# An antibody Fv against a TfoX/Sxy family protein

A single histidine was the only aromatic residue in this mostly helical site, among small, aliphatic and charged neighbours. The target was a TfoX/Sxy family protein from a Rhodocyclaceae bacterium, possibly just one domain of it. Nothing was measured: all structures and outcomes here were computed predictions.

Target sequence: MSAPAPNTGPLEHLPNLGPKSAAWLAQVGIRDTATLRALGVEEALRRLLAAGMNPSLNLAYALHAGLDGRHWQSLGPEERSGLILLMDGLRAARRDAAADRAD

Starting Fv: VH: EVQLQQSGTVLARPGTSVKMSCKASGYTFRSYWMHWVKQRPGQGLEWIGSIYLYDGSTNYKQKFKGKAKLTAVTSASTAYMEVNSLTNEDSAVYYCTRTVHRYILMYWGQGTLVTVSA VL: DIQMTQTTSSLSASLGDRVTIGCRASQDISDYLNWYQQKPDGAVRLLIYYATKLYSGVPSRFSGSGSGTHFSLTISNLEQEDIGTYFCHQTMSLPSTFGSGTKLEIK

Backbone model:
């Protein structure tokens, strides 16, 4: 049974997040759990994509579950479907922005 | 499982106010937006506004500014909508919905029926 | 505000039919178009997002098409459970807006 998710502290202390993911988030201004909760999963992922990073669906699962103190493998089908939809939308928006930069 | 549980039917008189609730189940819903949608009988759907449950930030469709007030109790994962100065035009089913991305309304409550009659 | 037009307000069809419900936007909304189904009891669910993407758990007989200003929802092999009202919804700009709905009835 995982411990309750901390409200503050380093991102690496959340379940499912390791140093690589924490470093990516820090580069976009998300350095602790309180900031991640205030911005939410969508805005965190949007910032990573806008910064030229390529966050995976697994990272979306990790952020969502980690804020609840759960392992990402415990996510149910409805939660996973919502996060797939989220990533579809964010990637489409980034693709459209890249297409507008015709060289 | 994501569930949105709305408060029960309201019978109200013109000129009064109604406050309805929407309780979200789920541990991370405080980090997502909740939206409210109006449907008059036999009519289509109309977006009212949204609230971010974590900090209470709101957006409103212009016609509902001052008419609807969105609030939240973050620790209870509950959003509220108050509609003031009720008229017949306010008789409707009001839905709360939650999104994970912008305005794609993935999860819907069962609706709250408000009937305004003299 | 962007106006969404569903010119067909009600539609009658037989089980097994293929039906198409149209939706037009007053300006270009790219593919920022969703479809929702409202059952007779009032329950609402998401069917299609970004004009063509089928939401998880929605039967594959539902499909969406279009971009820009003209969009369609197609139901192949109509079943009794498909009775309800279908709404398009644009999310290109605020306020997001819905079409007036198309009520689908089974003969």
């Amino acid at each position: 049974m995982s411990a309750p998710a901390p409200n503050t502290g380093p991102l690496e202390h959340l379940p499912n997040l390791g140093p690589k993911s924490a470093a990516w988030l820090a580069q976009v201004g998300i350095r602790d759990t309180a900031t991640l909760r205030a911005l939410g999963v969508e805005e965190a992922l949007r910032r990573l994509l806008a910064a030229g990073m390529n966050p995976s669906l697994n990272l979306a699962y990790a952020l969502h579950a980690g804020l609840d103190g759960r392992h990402w493998q415990s996510l149910g089908p409805e939660e996973r479907s919502g996060l797939i939809l989220l990533m579809d939308g964010l990637r489409a928006a980034r693709r459209d922005a890249a297409a507008d930069r015709a060289d | 499982e994501v569930q949105l549980q709305q408060s029960g039917t309201v019978l109200a008189r013109p000129g009064t106010s109604v406050k309805m609730s929407c309780k979200a189940s789920g541990y991370t819903f405080r980090s997502y937006w909740m939206h409210w949608v109006k449907q008059r009988p036999g009519q289509g759907l109309e977006w009212i506004g949204s609230i971010y449950l974590y900090d209470g930030s709101t957006n409103y469709k212009q016609k509902f500014k001052g008419k609807a007030k969105l609030t939240a109790v973050t620790s209870a994962s509950t959003a509220y909508m108050e509609v003031n100065s009720l008229t017949n035009e306010d008789s409707a089913v009001y839905y709360c919905t939650r999104t994970v991305h912008r305005y794609i309304l993935m999860y819907w409550g069962q609706g709250t029926l408000v009937t305004v009659s003299a | 505000d962007i106006q969404m037009t569903q010119t067909t307000s009600s539609l009658s069809a037989s089980l097994g039919d293929r039906v198409t419900i149209g939706c037009r936007a007053s300006q270009d909304i790219s593919d920022y178009l969703n479809w929702y189904q409202q059952k007779p009891d009032g329950a609402v669910r998401l069917l299609i997002y970004y004009a063509t993407k089928l939401y998880s758990g929605v039967p594959s007989r539902f499909s969406g098409s279009g971009s820009g200003t003209h969009f369609s929802l197609t139901i192949s092999n109509l079943e009794q459970e498909d009775i309800g009202t279908y709404f398009c919804h644009q999310t290109m700009s605020l306020p997001s807006t819905f079409g007036s709905g198309t009520k689908l009835e089974i003969k």

Numbering runs sequentially along each chain. Antibody residues carry VH or VL, and the rest, including that histidine, H64, belong to the target.

## The patches around D68, D88 and A38

VH Y27D, in CDR-H1, sent computed binding down. The tyrosine had only grazed D68 and R70, and the aspartate variant could not be placed reliably on the target. A negative charge near D68 may have been repelled.

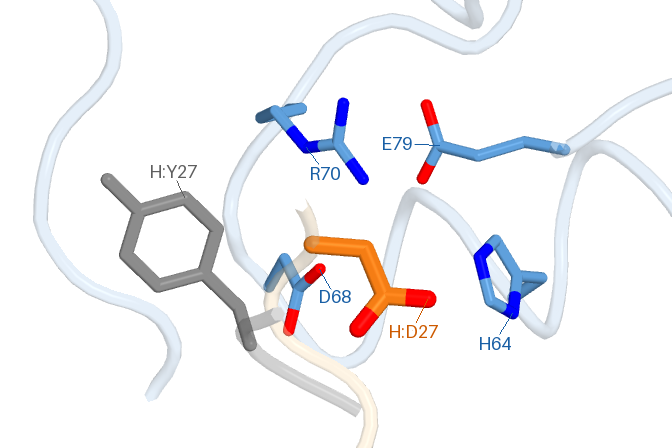
VH Y27D overlaid on the earlier pose near H64, D68, R70 and E79, with the old side chain gray, the new one orange and target residues blue. In every panel, a dashed line is a polar contact in that particular model; some don't hold up in repeat predictions, and the text doesn't count them.

With VL Y50L, in CDR-L2, computed binding went up sharply. The tyrosine had rested on G89, whereas leucine lay against D88 and A92. A compact aliphatic side chain probably fitted this helix surface better than a ring. This became the best design so far.

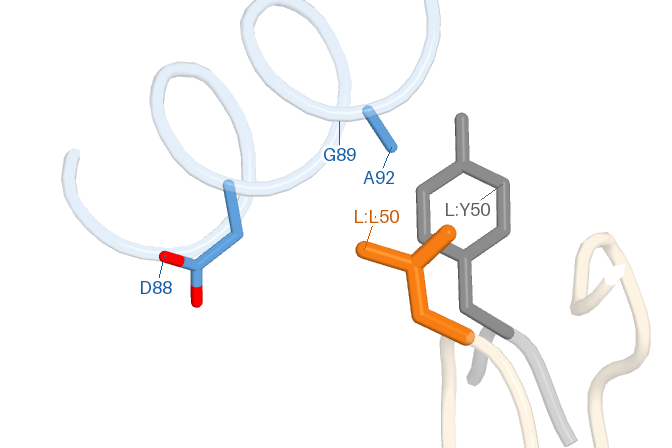
VL Y50L beside target D88, G89 and A92.

Pairing VH Y54H in CDR-H2 with VH R102V in CDR-H3 brought computed binding far down. VH Y54 had covered R37 and A38, but histidine merely brushed A38. Valine lost the hydrogen bond from the VH R102 backbone to E42, and bonds from VH S31 and VH Y52 to the target backbone also went. Either mutation could have been responsible.

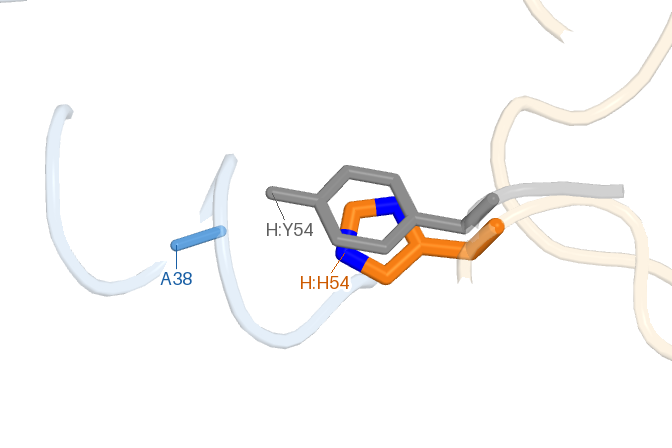
VH Y54H near target A38, with the old binder overlaid on the new pose.

## CDR-H3 and the surface from H64 to L86

Computed binding went up when VH Y27R and VH V100Y were made together. VH Y27, by then lying against H64 and E79, gave way to an arginine that formed a salt bridge with D68. VH V100 had touched L86, while the larger tyrosine spanned H64, G82 and L83. Charge pairing and broader coverage could both have helped, despite a lost hydrogen bond from VH H101 to E42. Both mutations were carried forward in the new best design so far.

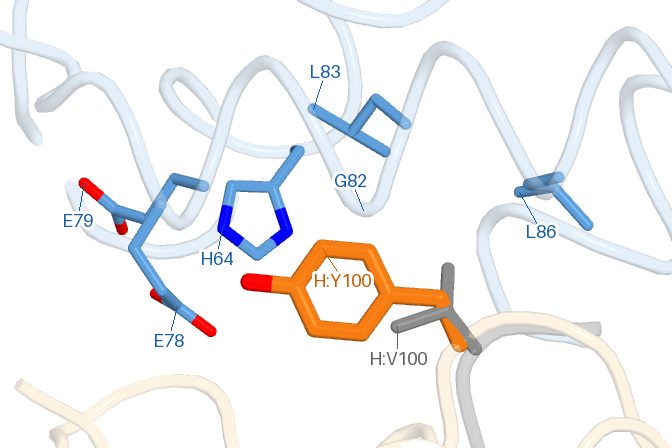
VH V100Y among target H64, E78, E79, G82, L83 and L86.

VH Y100R drove computed binding steeply down. The ring had sat against H64, G82 and L83, and with arginine no dependable binding arrangement emerged. Burying a charge on this largely nonpolar surface was probably costly.

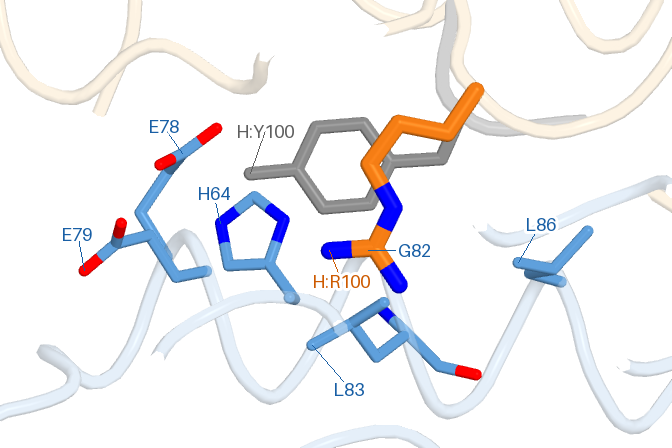
VH Y100R overlaid on the earlier pose, with target H64, G82, L83 and L86.

After VH R102F, computed binding stayed about level. Phenylalanine made the same backbone hydrogen bond to E42 as arginine, suggesting that the positive charge was dispensable. The best design so far kept its arginine.

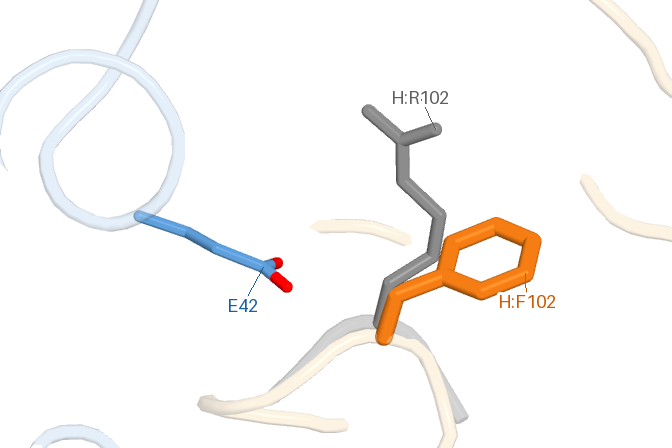
VH R102F next to target E42.

A large drop in computed binding followed VH I104P. Proline lay against L85 just as isoleucine had, so the local contact did not explain it. Elsewhere, VH Y32 lost V41 and H64, and VH S31 lost its bond to the R37 backbone. Proline may have reshaped CDR-H3 and disturbed the neighbouring loop.

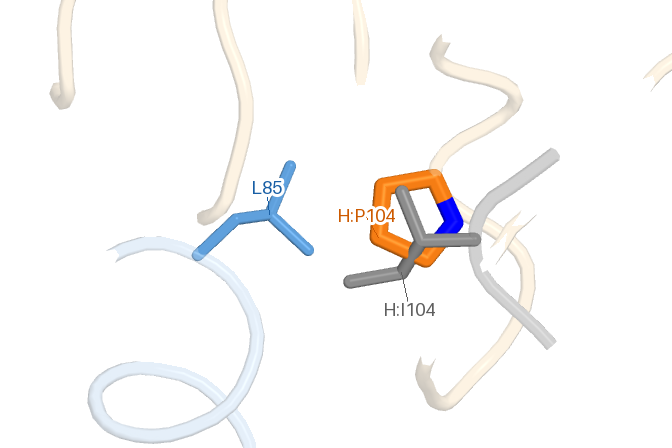
VH I104P beside target L85.

VH Y100I took computed binding a long way down. Isoleucine kept G82 and L83 and added L86, but did not reach H64. VH S31, VH Y32 and VH Y52 also lost contacts between R37 and V41. Hydrophobicity alone seemed insufficient, and the tyrosine's reach may have helped seat the other VH loops.

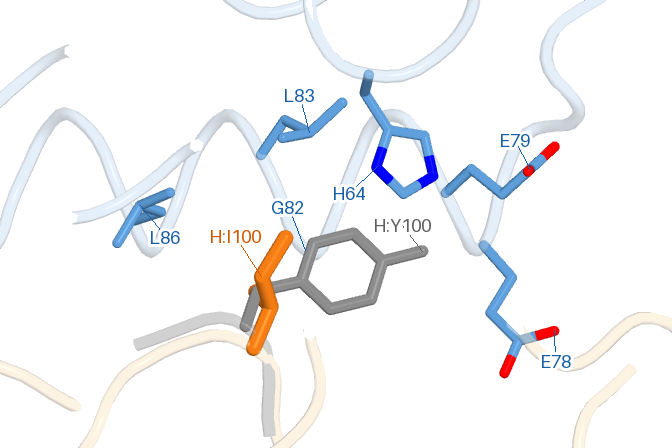
VH Y100I with target H64, G82, L83 and L86.

On making VH R102N, computed binding went down heavily. The backbone bond to E42 disappeared, leaving only glancing contact with E42, L85 and L86, and VH H101 came off L86. Arginine and phenylalanine had kept that bond, while asparagine and, in a double mutant, valine had not. A large side chain may therefore have held the loop in shape.

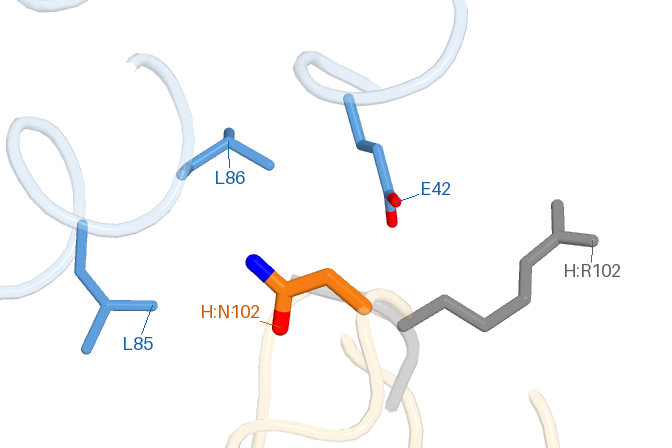
VH R102N near target E42, L85 and L86.

## Around G89 and G82

VL L50F pushed computed binding far down. Phenylalanine retained A92 but exchanged D88 for G89, where the original tyrosine had sat. VH H101 lost its own contact with G89, and VL S30 lost its hydrogen bonds to R95 and D96. As phenylalanine has no hydroxyl, the ring itself looked like the poor fit.

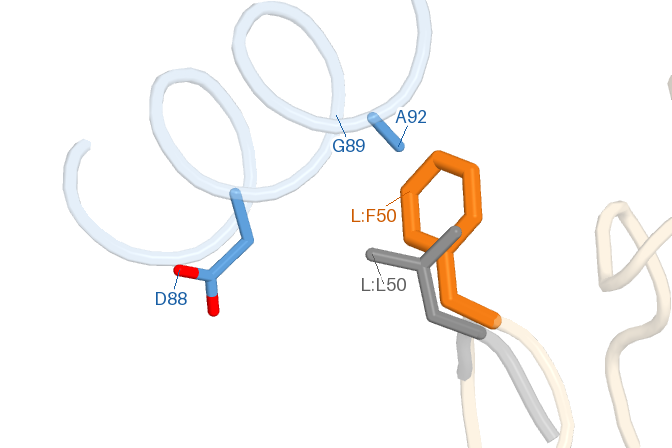
VL L50F beside target D88, G89 and A92.

Computed binding went down with VH Y100G. Glycine gave up H64, G82 and L83 and only skimmed E42, L85 and L86. The antibody shifted, and VH Y32 lost V41 and H64, while VH F29 settled against G82, L83 and L86. That substitute ring may explain why removing the side chain cost less than replacing it with isoleucine or arginine.

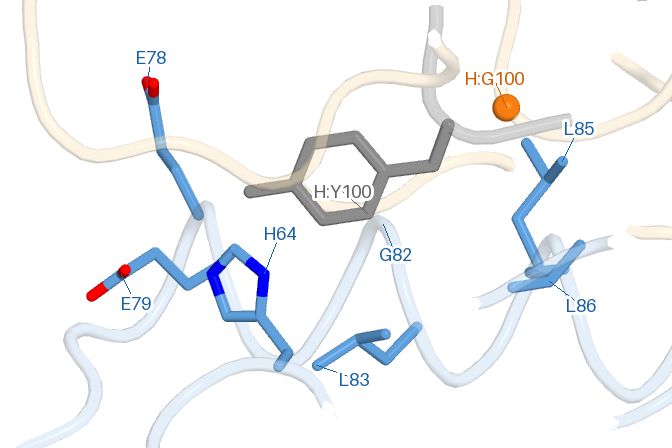
VH Y100G with target H64, E78, E79, G82, L83, L85 and L86.

Combining VH Y54H with VL L50Y sent computed binding sharply down. The histidine made only faint contact with R37 and A38, which VH Y54 had covered. The restored VL tyrosine touched D88 and G89 but lost A92, and a new salt bridge from VH R98 to E78 did not compensate. The result agreed with the earlier preference for VL L50, although the cost of VH Y54H, never tested alone, remained unknown.

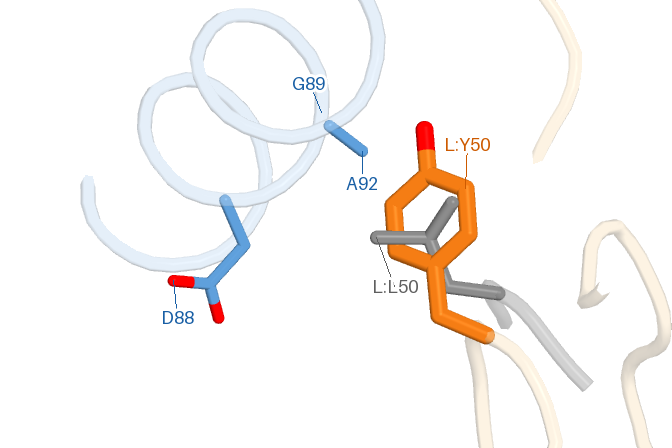
VL L50Y with target D88, G89 and A92.

## CDR-L1 and the charged pair R95 and D96

For VH Y100V together with VL D31Y, computed binding went down by a wide margin. Valine touched G82 and L86 but not H64 or L83, and the same VH contacts between R37 and V41 vanished as with isoleucine. VL D31 had formed a salt bridge with R95 while sitting near the like-charged D96. Tyrosine traded these for packing and hydrogen bonds with D96 and the A92 backbone. The two effects could not be separated.

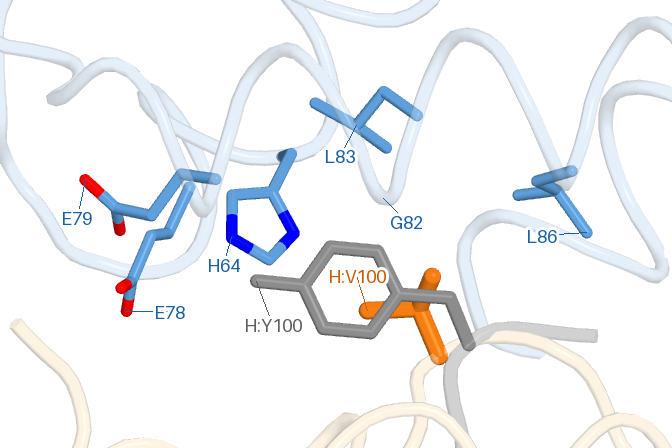
VH Y100V among target H64, G82, L83 and L86.

VL D31W by itself moved computed binding down. Tryptophan found no lasting contact, and both the salt bridge to R95 and the bond from VL S30 to R95 were lost. Pairing with R95 was apparently worth more than relief from the repulsion of D96.

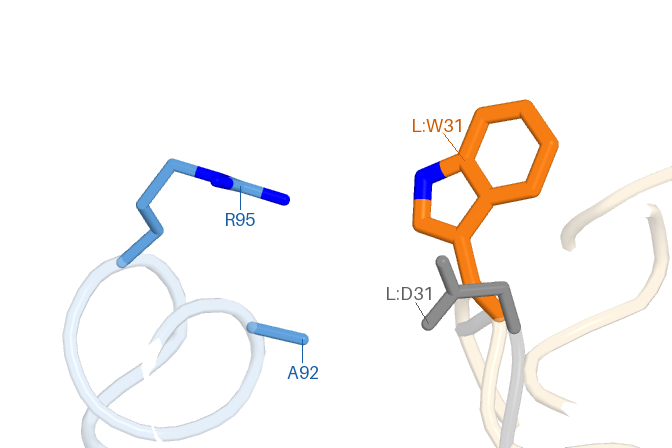
VL D31W near target A92 and R95.

When VH I104E was joined with VL Y32E, computed binding went steeply down. VH I104 had lain against L85, and VL Y32 had rested on A92, hydrogen bonding to its backbone and to D96. With both glutamates, the antibody's position on the target became uncertain. A charge against L85 and an acid beside D96 were both plausible causes.

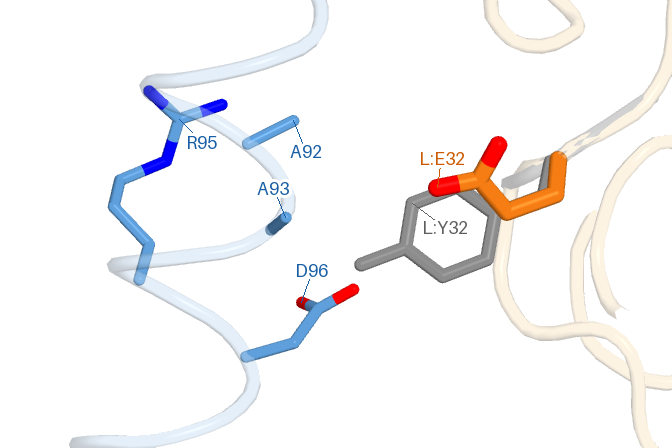
VL Y32E with target A92, A93, R95 and D96.

## The complete interface

The best design overall carried VH Y27R, VH V100Y and VL Y50L. Its computed binding was far above that of the starting Fv, and its interface was predicted with confidence.

Final Fv: VH: EVQLQQSGTVLARPGTSVKMSCKASGRTFRSYWMHWVKQRPGQGLEWIGSIYLYDGSTNYKQKFKGKAKLTAVTSASTAYMEVNSLTNEDSAVYYCTRTYHRYILMYWGQGTLVTVSA VL: DIQMTQTTSSLSASLGDRVTIGCRASQDISDYLNWYQQKPDGAVRLLIYLATKLYSGVPSRFSGSGSGTHFSLTISNLEQEDIGTYFCHQTMSLPSTFGSGTKLEIK

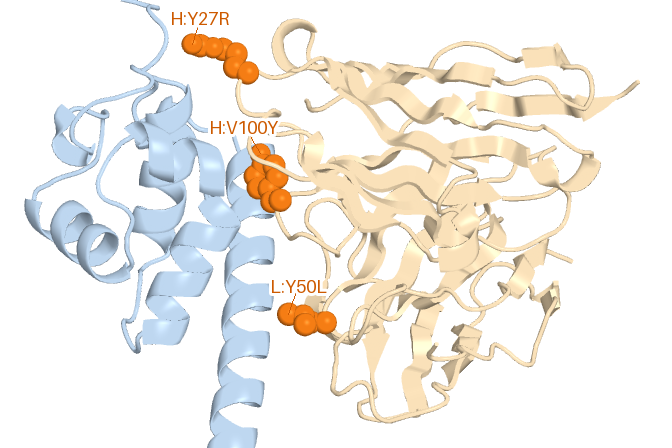
The final complex, with the target pale blue, the antibody pale orange and side chains that differ from the start as orange spheres.

The predictions favored tyrosine at VH 100, reaching across H64, G82 and L83, and leucine at VL 50, against D88 and A92. Near D68 they favored arginine at VH 27, though it was only tested alongside VH V100Y. They also favored a large side chain at VH 102, supporting the backbone bond to E42, isoleucine at VH 104 against L85, and aspartate at VL 31 facing R95.

Around that core, the best model used VH S31 and VH Y52 to hydrogen bond to the target backbone from R37 to G40. Tyrosines at VH 32, VH 54 and VL 32 covered V41 and H64, R37 and A38, and A92 and D96, respectively, although none was tested alone.

The predictions disfavored an acid at VH 27, arginine or smaller nonaromatic residues at VH 100, asparagine at VH 102, proline at VH 104, and aromatic rings at VL 50 or in place of VL D31. Glutamates at VH 104 and VL 32 were disfavored as a pair.